Engineer: The target is a DUF1510 domain-containing protein from Listeria: MIPTEQKGDHINSYEMDSQDWSEKVAAFSEATGIDKGDMTVWYVGRGENPATQSVGTISTKEDPDKAYRIYITWKDGSGWQPTKVEELKSNDKKN

The starting nanobody, numbered sequentially along the chain, is: DVQLQASGGGSVQAGGSLRLSCVASQNISSLPNIGWYRQVPGSQRERVALITIVKIKYAGSVEGRFTISRDNAKNSIYLQMNNLKPEDSAVYYCRALTGGVYWGQGTQVTVSS

In silico complex, binder last:
Amino acid sequence: MIPTEQKGDHINSYEMDSQDWSEKVAAFSEATGIDKGDMTVWYVGRGENPATQSVGTISTKEDPDKAYRIYITWKDGSGWQPTKVEELKSNDKKN
Amino acid sequence: DVQLQASGGGSVQAGGSLRLSCVASQNISSLPNIGWYRQVPGSQRERVALITIVKIKYAGSVEGRFTISRDNAKNSIYLQMNNLKPEDSAVYYCRALTGGVYWGQGTQVTVSS
């Protein structure tokens, strides 16, 4: 049995509650200043380079119609790093 | 890469005021996250104030006394520090988060009793 080790090659995962999902959400929180407890994550998906980039759509819980798009990139040794935040005209993930 | 240049530190008596400035090498309105941190010897850097596209945040210990502001035309952020206390003595750094973490050189603030 191979021991579980968190220092191996990074795999970009979209499984909810995975370590990588949680680290993406932490990057969204750092980029926007919205605390995780006050955040709704509407979408997390692939960026332009799917191996190293992801994009999220989030809002506060208080104002779900005011959404932001957060671009993050994976850097070995540093984790998910925010590169850009956009305010959206509308929350295109709310329906 | 972002280059940051902080200035405005100095020595003041308790109750005094100082204004820190930080000039960025690129348009600060495009940065996800920019703000001020401080460090005393032997401690980790602590966040003092933060501007994002969403909100401004302050550490609880400085709320009501410190004000962060932004001047996009000058590519600068400022920290107005009022009612300074000896506990505010530290090296102050500006920090930008954009595809990585970028730090300015520190500026010393010393508050005497």

Every structure and binding outcome here is a computational prediction, with no measurement behind it.

In CDR3, binder G100 only brushes target K75 and Q81. What does G100H do?

Analyst: That mutant ranks worse. The histidine hydrogen-bonds to target K75 and binder I53 gains contact with target E86, but binder G99 loses its backbone bond to K75. The trade may be a poor one.

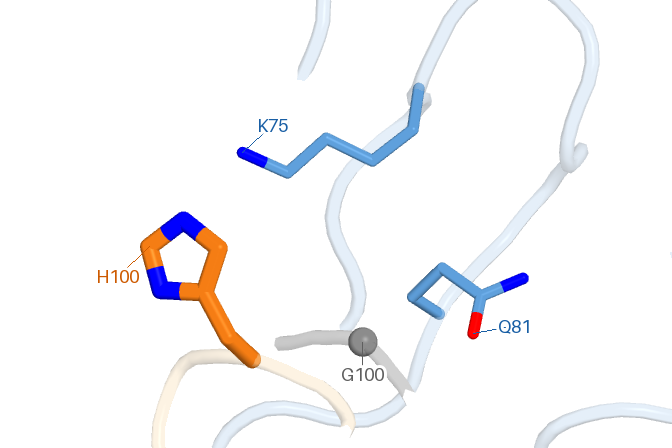
G100H near target K75 and Q81, with the old side chain gray, the new one orange and target residues blue. Throughout, dashed lines are the polar contacts of just the one model drawn; the text goes by what most predictions agree on, which may be fewer bonds.

Engineer: What about G100N together with P32F? Binder P32, in CDR1, rests against target K84 and V85.

Analyst: The pair ranks better and becomes the parent sequence. Binder N100 hydrogen-bonds to target K75, while the phenylalanine spreads over target A31, P82, T83, K84 and V85. The ring plausibly buries more surface than proline, though neither replacement appears alone.

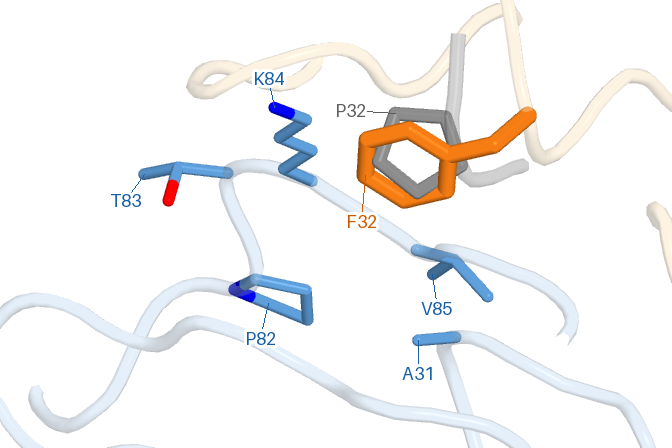
P32F with target A31 and P82 through V85.

Engineer: In CDR2, binder V54 nestles against target T32, I34 and Y68. How does V54L fare?

Analyst: Far worse than the parent sequence, and no reliable binding arrangement emerges. Leucine is also hydrophobic, so its longer reach and different branching may be the problem.

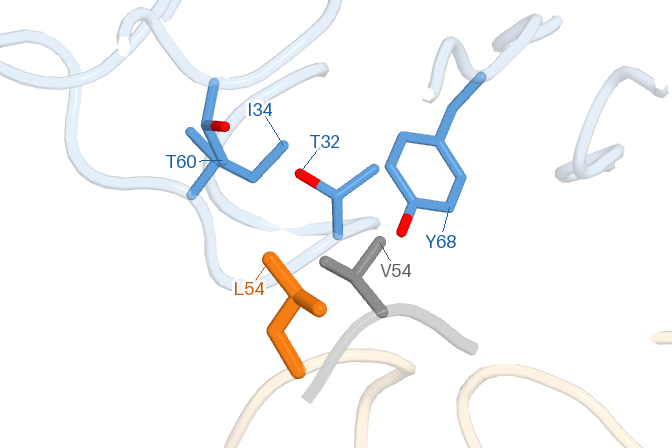
V54L with target T32, I34, T60 and Y68.

Engineer: And V54H, putting a ring where the valine meets those residues?

Analyst: This too ranks far worse. The new residue makes a backbone-to-backbone hydrogen bond with target T32 and touches G33 and I34, but no longer reaches Y68. Binder F32 loses target A31, and binder K57 its bond to target G33, while binder T52 and I53 pick up contacts. A bulky polar ring probably cannot sit as valine does.

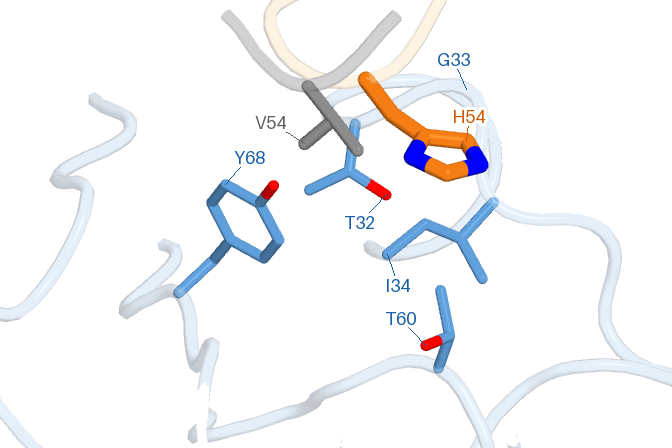
V54H with target T32, G33, I34 and Y68.

Engineer: What if that valine becomes a flexible, charged residue, V54K?

Analyst: The ranking is again far worse, with no dependable model of the complex. A long, charged side chain likely suits the nonpolar surface of target I34 and Y68 poorly.

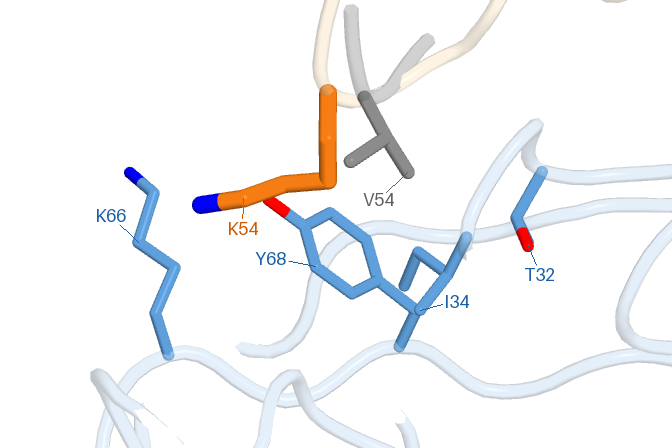
V54K laid onto the parent sequence's pose, with target T32, I34, K66 and Y68.

Engineer: Suppose it shrinks, V54A, alongside K57R. Binder K57, also in CDR2, lies against target G33, hydrogen-bonds to its backbone and forms a salt bridge with D35.

Analyst: Together they rank far worse, and the binder's placement is uncertain. Alanine may underfill the site, which would fit a need for valine's shape, but the arginine could also be responsible.

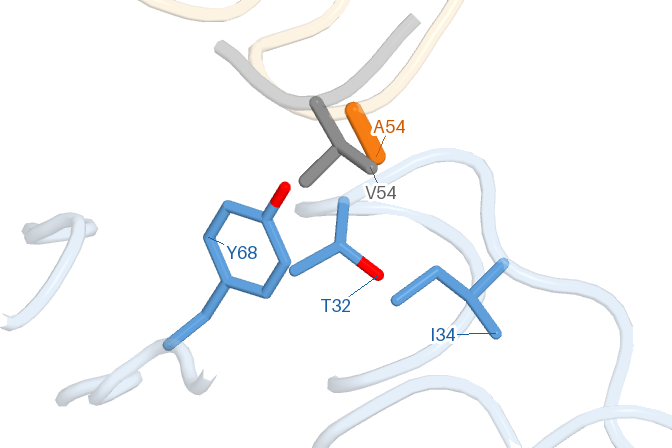
V54A with target T32, I34 and Y68.

Engineer: How about K55R with L97T? Binder K55, in CDR2, touches target G33, and L97, in CDR3, leans on target P82.

Analyst: They rank worse. Arginine keeps the G33 contact, but threonine makes no lasting contact, and binder V101 loses touch with target M1. Lost hydrophobic packing is a plausible cause, although the two replacements cannot be separated.

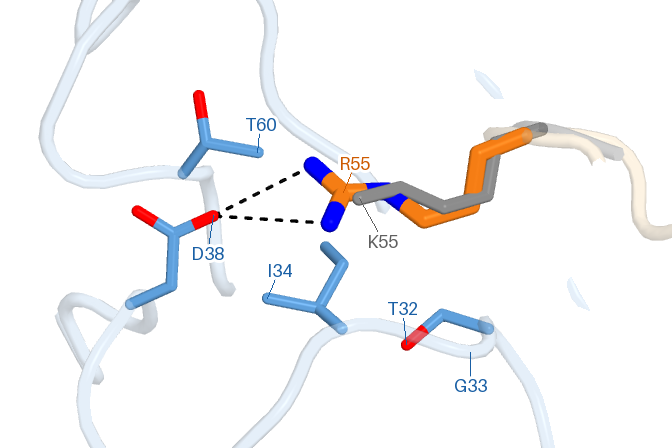
K55R with target T32, G33, I34, D38 and T60.

Engineer: Binder T52, in CDR2, sits against target T32 and hydrogen-bonds to its backbone. What happens with T52Y?

Analyst: It ranks below the parent sequence. Tyrosine covers target E30, T32 and G33 but gives up that hydrogen bond. Binder V54 now bonds to the target T32 backbone and touches G33, yet this apparently fails to replace threonine's compact polar fit.

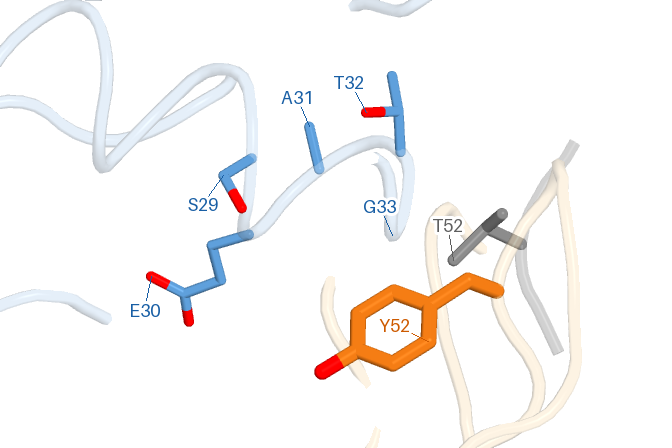
T52Y with target S29 through G33.

Engineer: In CDR3, binder R95 forms a salt bridge with target E30, and T98 grazes target P82. What do R95Y and T98Q give?

Analyst: A far worse ranking, without a trustworthy bound structure. Tyrosine cannot supply the positive charge that pairs with E30, which may matter, as may the added bulk at either position.

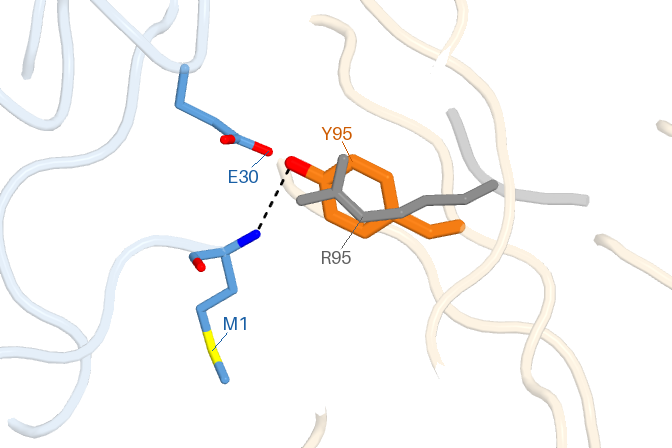
R95Y with target M1 and E30.

Engineer: And R95S with L97A, shortening the binder's partners for target E30 and P82?

Analyst: This mutant ranks worse. Neither small residue stays in contact with the target. Binder F32 loses target A31 and binder V101 loses target M1, though binder T52 and I53 gain contacts. The missing salt bridge and leucine packing probably outweigh those gains, in unknown shares.

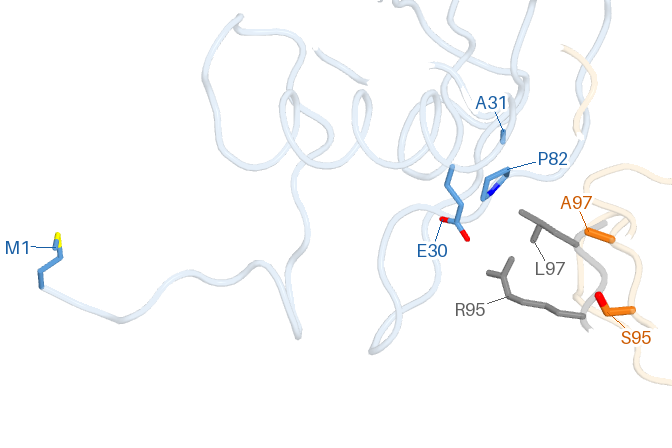
R95S and L97A with target M1, E30, A31 and P82.

Engineer: Binder F32 covers target A31 and the strand from P82 to V85. What does F32R do?

Analyst: It ranks far worse, and the complex cannot be modelled with confidence. Arginine is large too, so this patch seems to prefer a nonpolar ring to a flexible, charged chain.

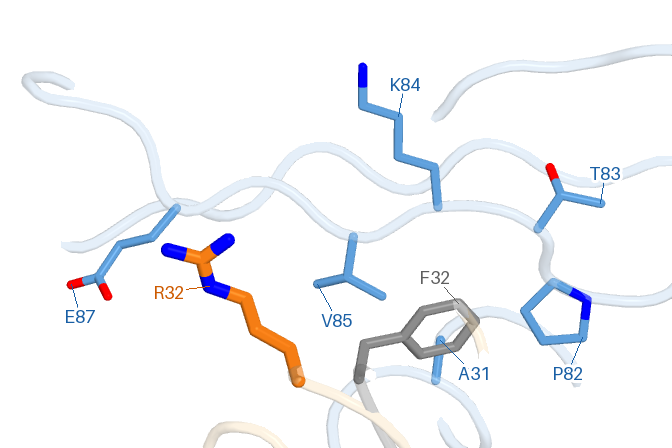
F32R with target A31, P82 through V85, and E87.

Engineer: Binder N33, in CDR1, hydrogen-bonds to the backbone of target E30, as binder T52 does to target T32. How do N33R and T52E fare?

Analyst: Far worse, with no convincing bound arrangement. Both put long, charged side chains where short polar ones meet the end of a target helix. Either could disrupt that close approach.

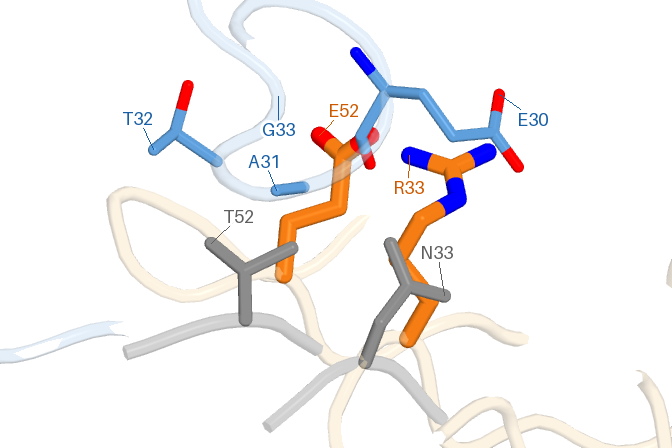
N33R and T52E with target E30 through G33.

Engineer: In CDR3, the backbone of binder G99 hydrogen-bonds to target K75 and to the backbone of P82. What about G99D?

Analyst: It ranks better and is carried forward as the parent sequence. Aspartate loses both bonds and only skims target Q81 and T83. Binder N33 gains a bond to the backbone of target A31, while binder F32 loses contact with A31. These contacts do not clearly explain the improvement.

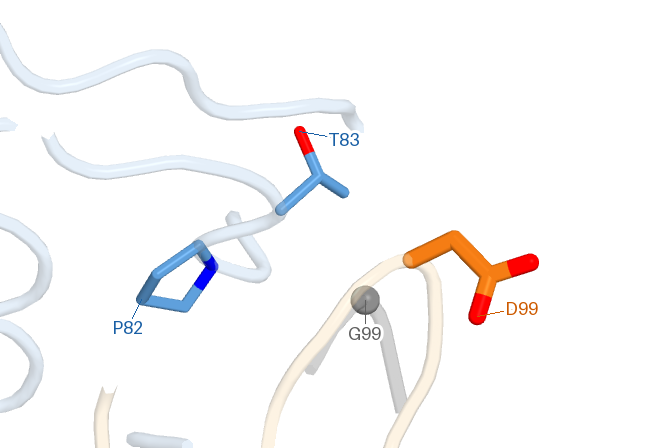
G99D with target P82 and T83.

Engineer: Binder V101, in CDR3, now rests on target Q81. What is the effect of V101E?

Analyst: The ranking is essentially unchanged, so valine stays. The glutamate lies near target E30, a like charge, without an evident net cost. This position appears tolerant.

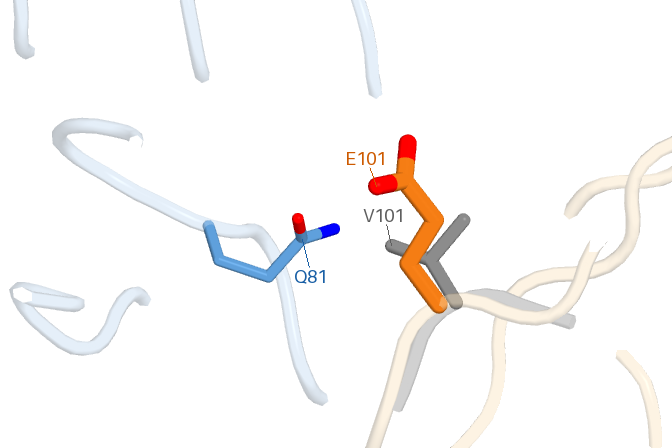
V101E with target Q81.

Engineer: What about L50F with T98S? Binder L50, in CDR2, hardly reaches target E30 and G33, and T98 brushes target P82 and T83.

Analyst: The mutant ranks about level, and the parent sequence stands. Phenylalanine settles against target G33, while serine remains marginal. Binder F32 regains target A31, but binder N33 loses its bond to A31 and binder K57 its bond to target G33. Gains and losses may cancel.

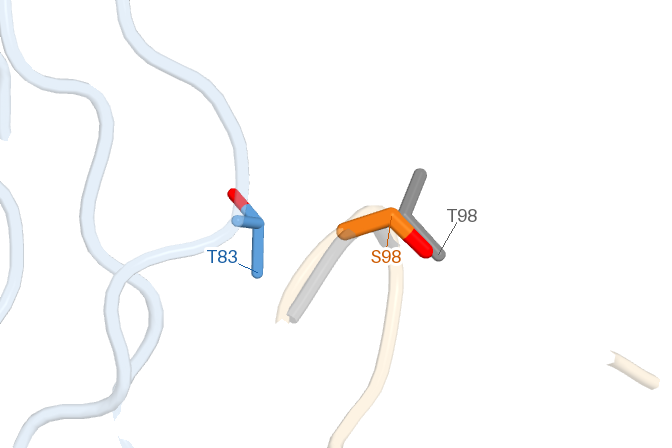
T98S with target T83.

Engineer: Binder N33 bonds to the backbones of target E30 and A31, and binder I53, in CDR2, touches target V85. What do N33V and I53Y do?

Analyst: They rank far worse, leaving the binding arrangement unresolved. Valine's side chain cannot form asparagine's hydrogen bonds, and tyrosine might crowd the strand, so either could be the cause.

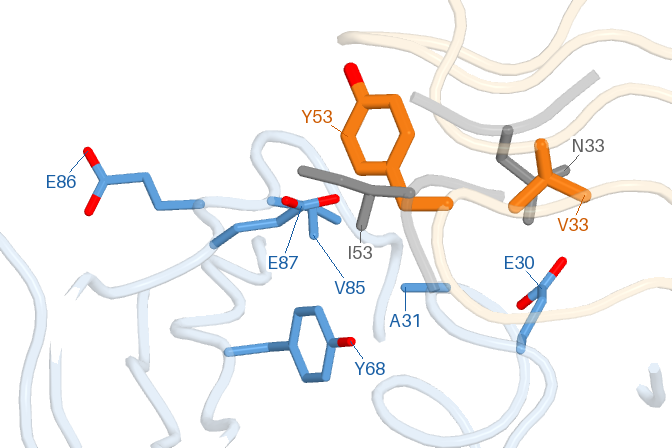
N33V and I53Y with target E30, A31, Y68 and V85 through E87.

Engineer: And I53K with T98G, changing the binder residues that touch target V85 and graze P82 and T83?

Analyst: This pair ranks better and becomes the parent sequence. Lysine keeps the packing against target V85 and adds a hydrogen bond to its backbone. Glycine remains at the fringe, and binder F32 recovers target A31. Lysine's nonpolar stem and polar tip plausibly suit this strand, but the glycine may contribute too.

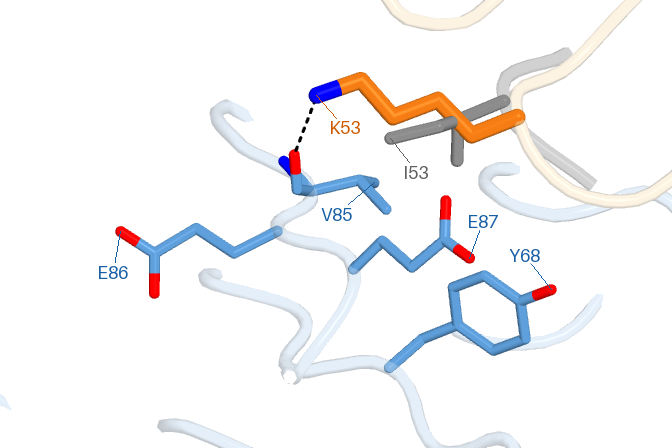
I53K with target Y68, V85, E86 and E87.

Engineer: Which design is best overall?

Analyst: That one, carrying P32F, I53K, T98G, G99D and G100N. It ranks far better than the start and has a confidently predicted interface. Its sequence is: DVQLQASGGGSVQAGGSLRLSCVASQNISSLFNIGWYRQVPGSQRERVALITKVKIKYAGSVEGRFTISRDNAKNSIYLQMNNLKPEDSAVYYCRALGDNVYWGQGTQVTVSS

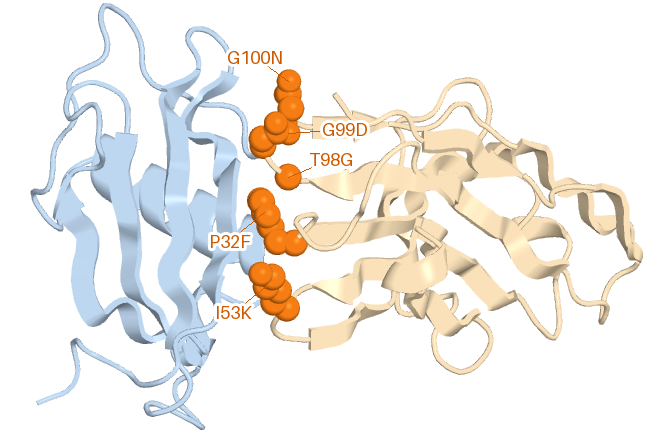
The final complex, with the target pale blue, the binder pale orange and side chains that differ from the start as orange spheres.

Engineer: What does this target want from a binder?

Analyst: The predictions favor an aromatic ring at binder position 32, across target A31 and P82 through V85, and valine at binder 54, against target T32, I34 and Y68. They favor short polar residues at binder 33 and 52, bonding to the target backbone at E30 and T32.

Around these, binder R95 and K57 supply positive charges for target E30 and D35, K53 engages target V85, and K55 rests on target G33. Support for those residues comes from contacts and paired replacements, so it is less direct. In CDR3, the predictions favor aspartate at binder 99, for unclear reasons, while 101 tolerates glutamate.

They disfavor larger side chains at binder 52 and 54, arginine at 32, and the combinations that remove N33, R95 or L97. Extra contacts alone do not ensure a better ranking, especially when they displace existing hydrogen bonds or close packing.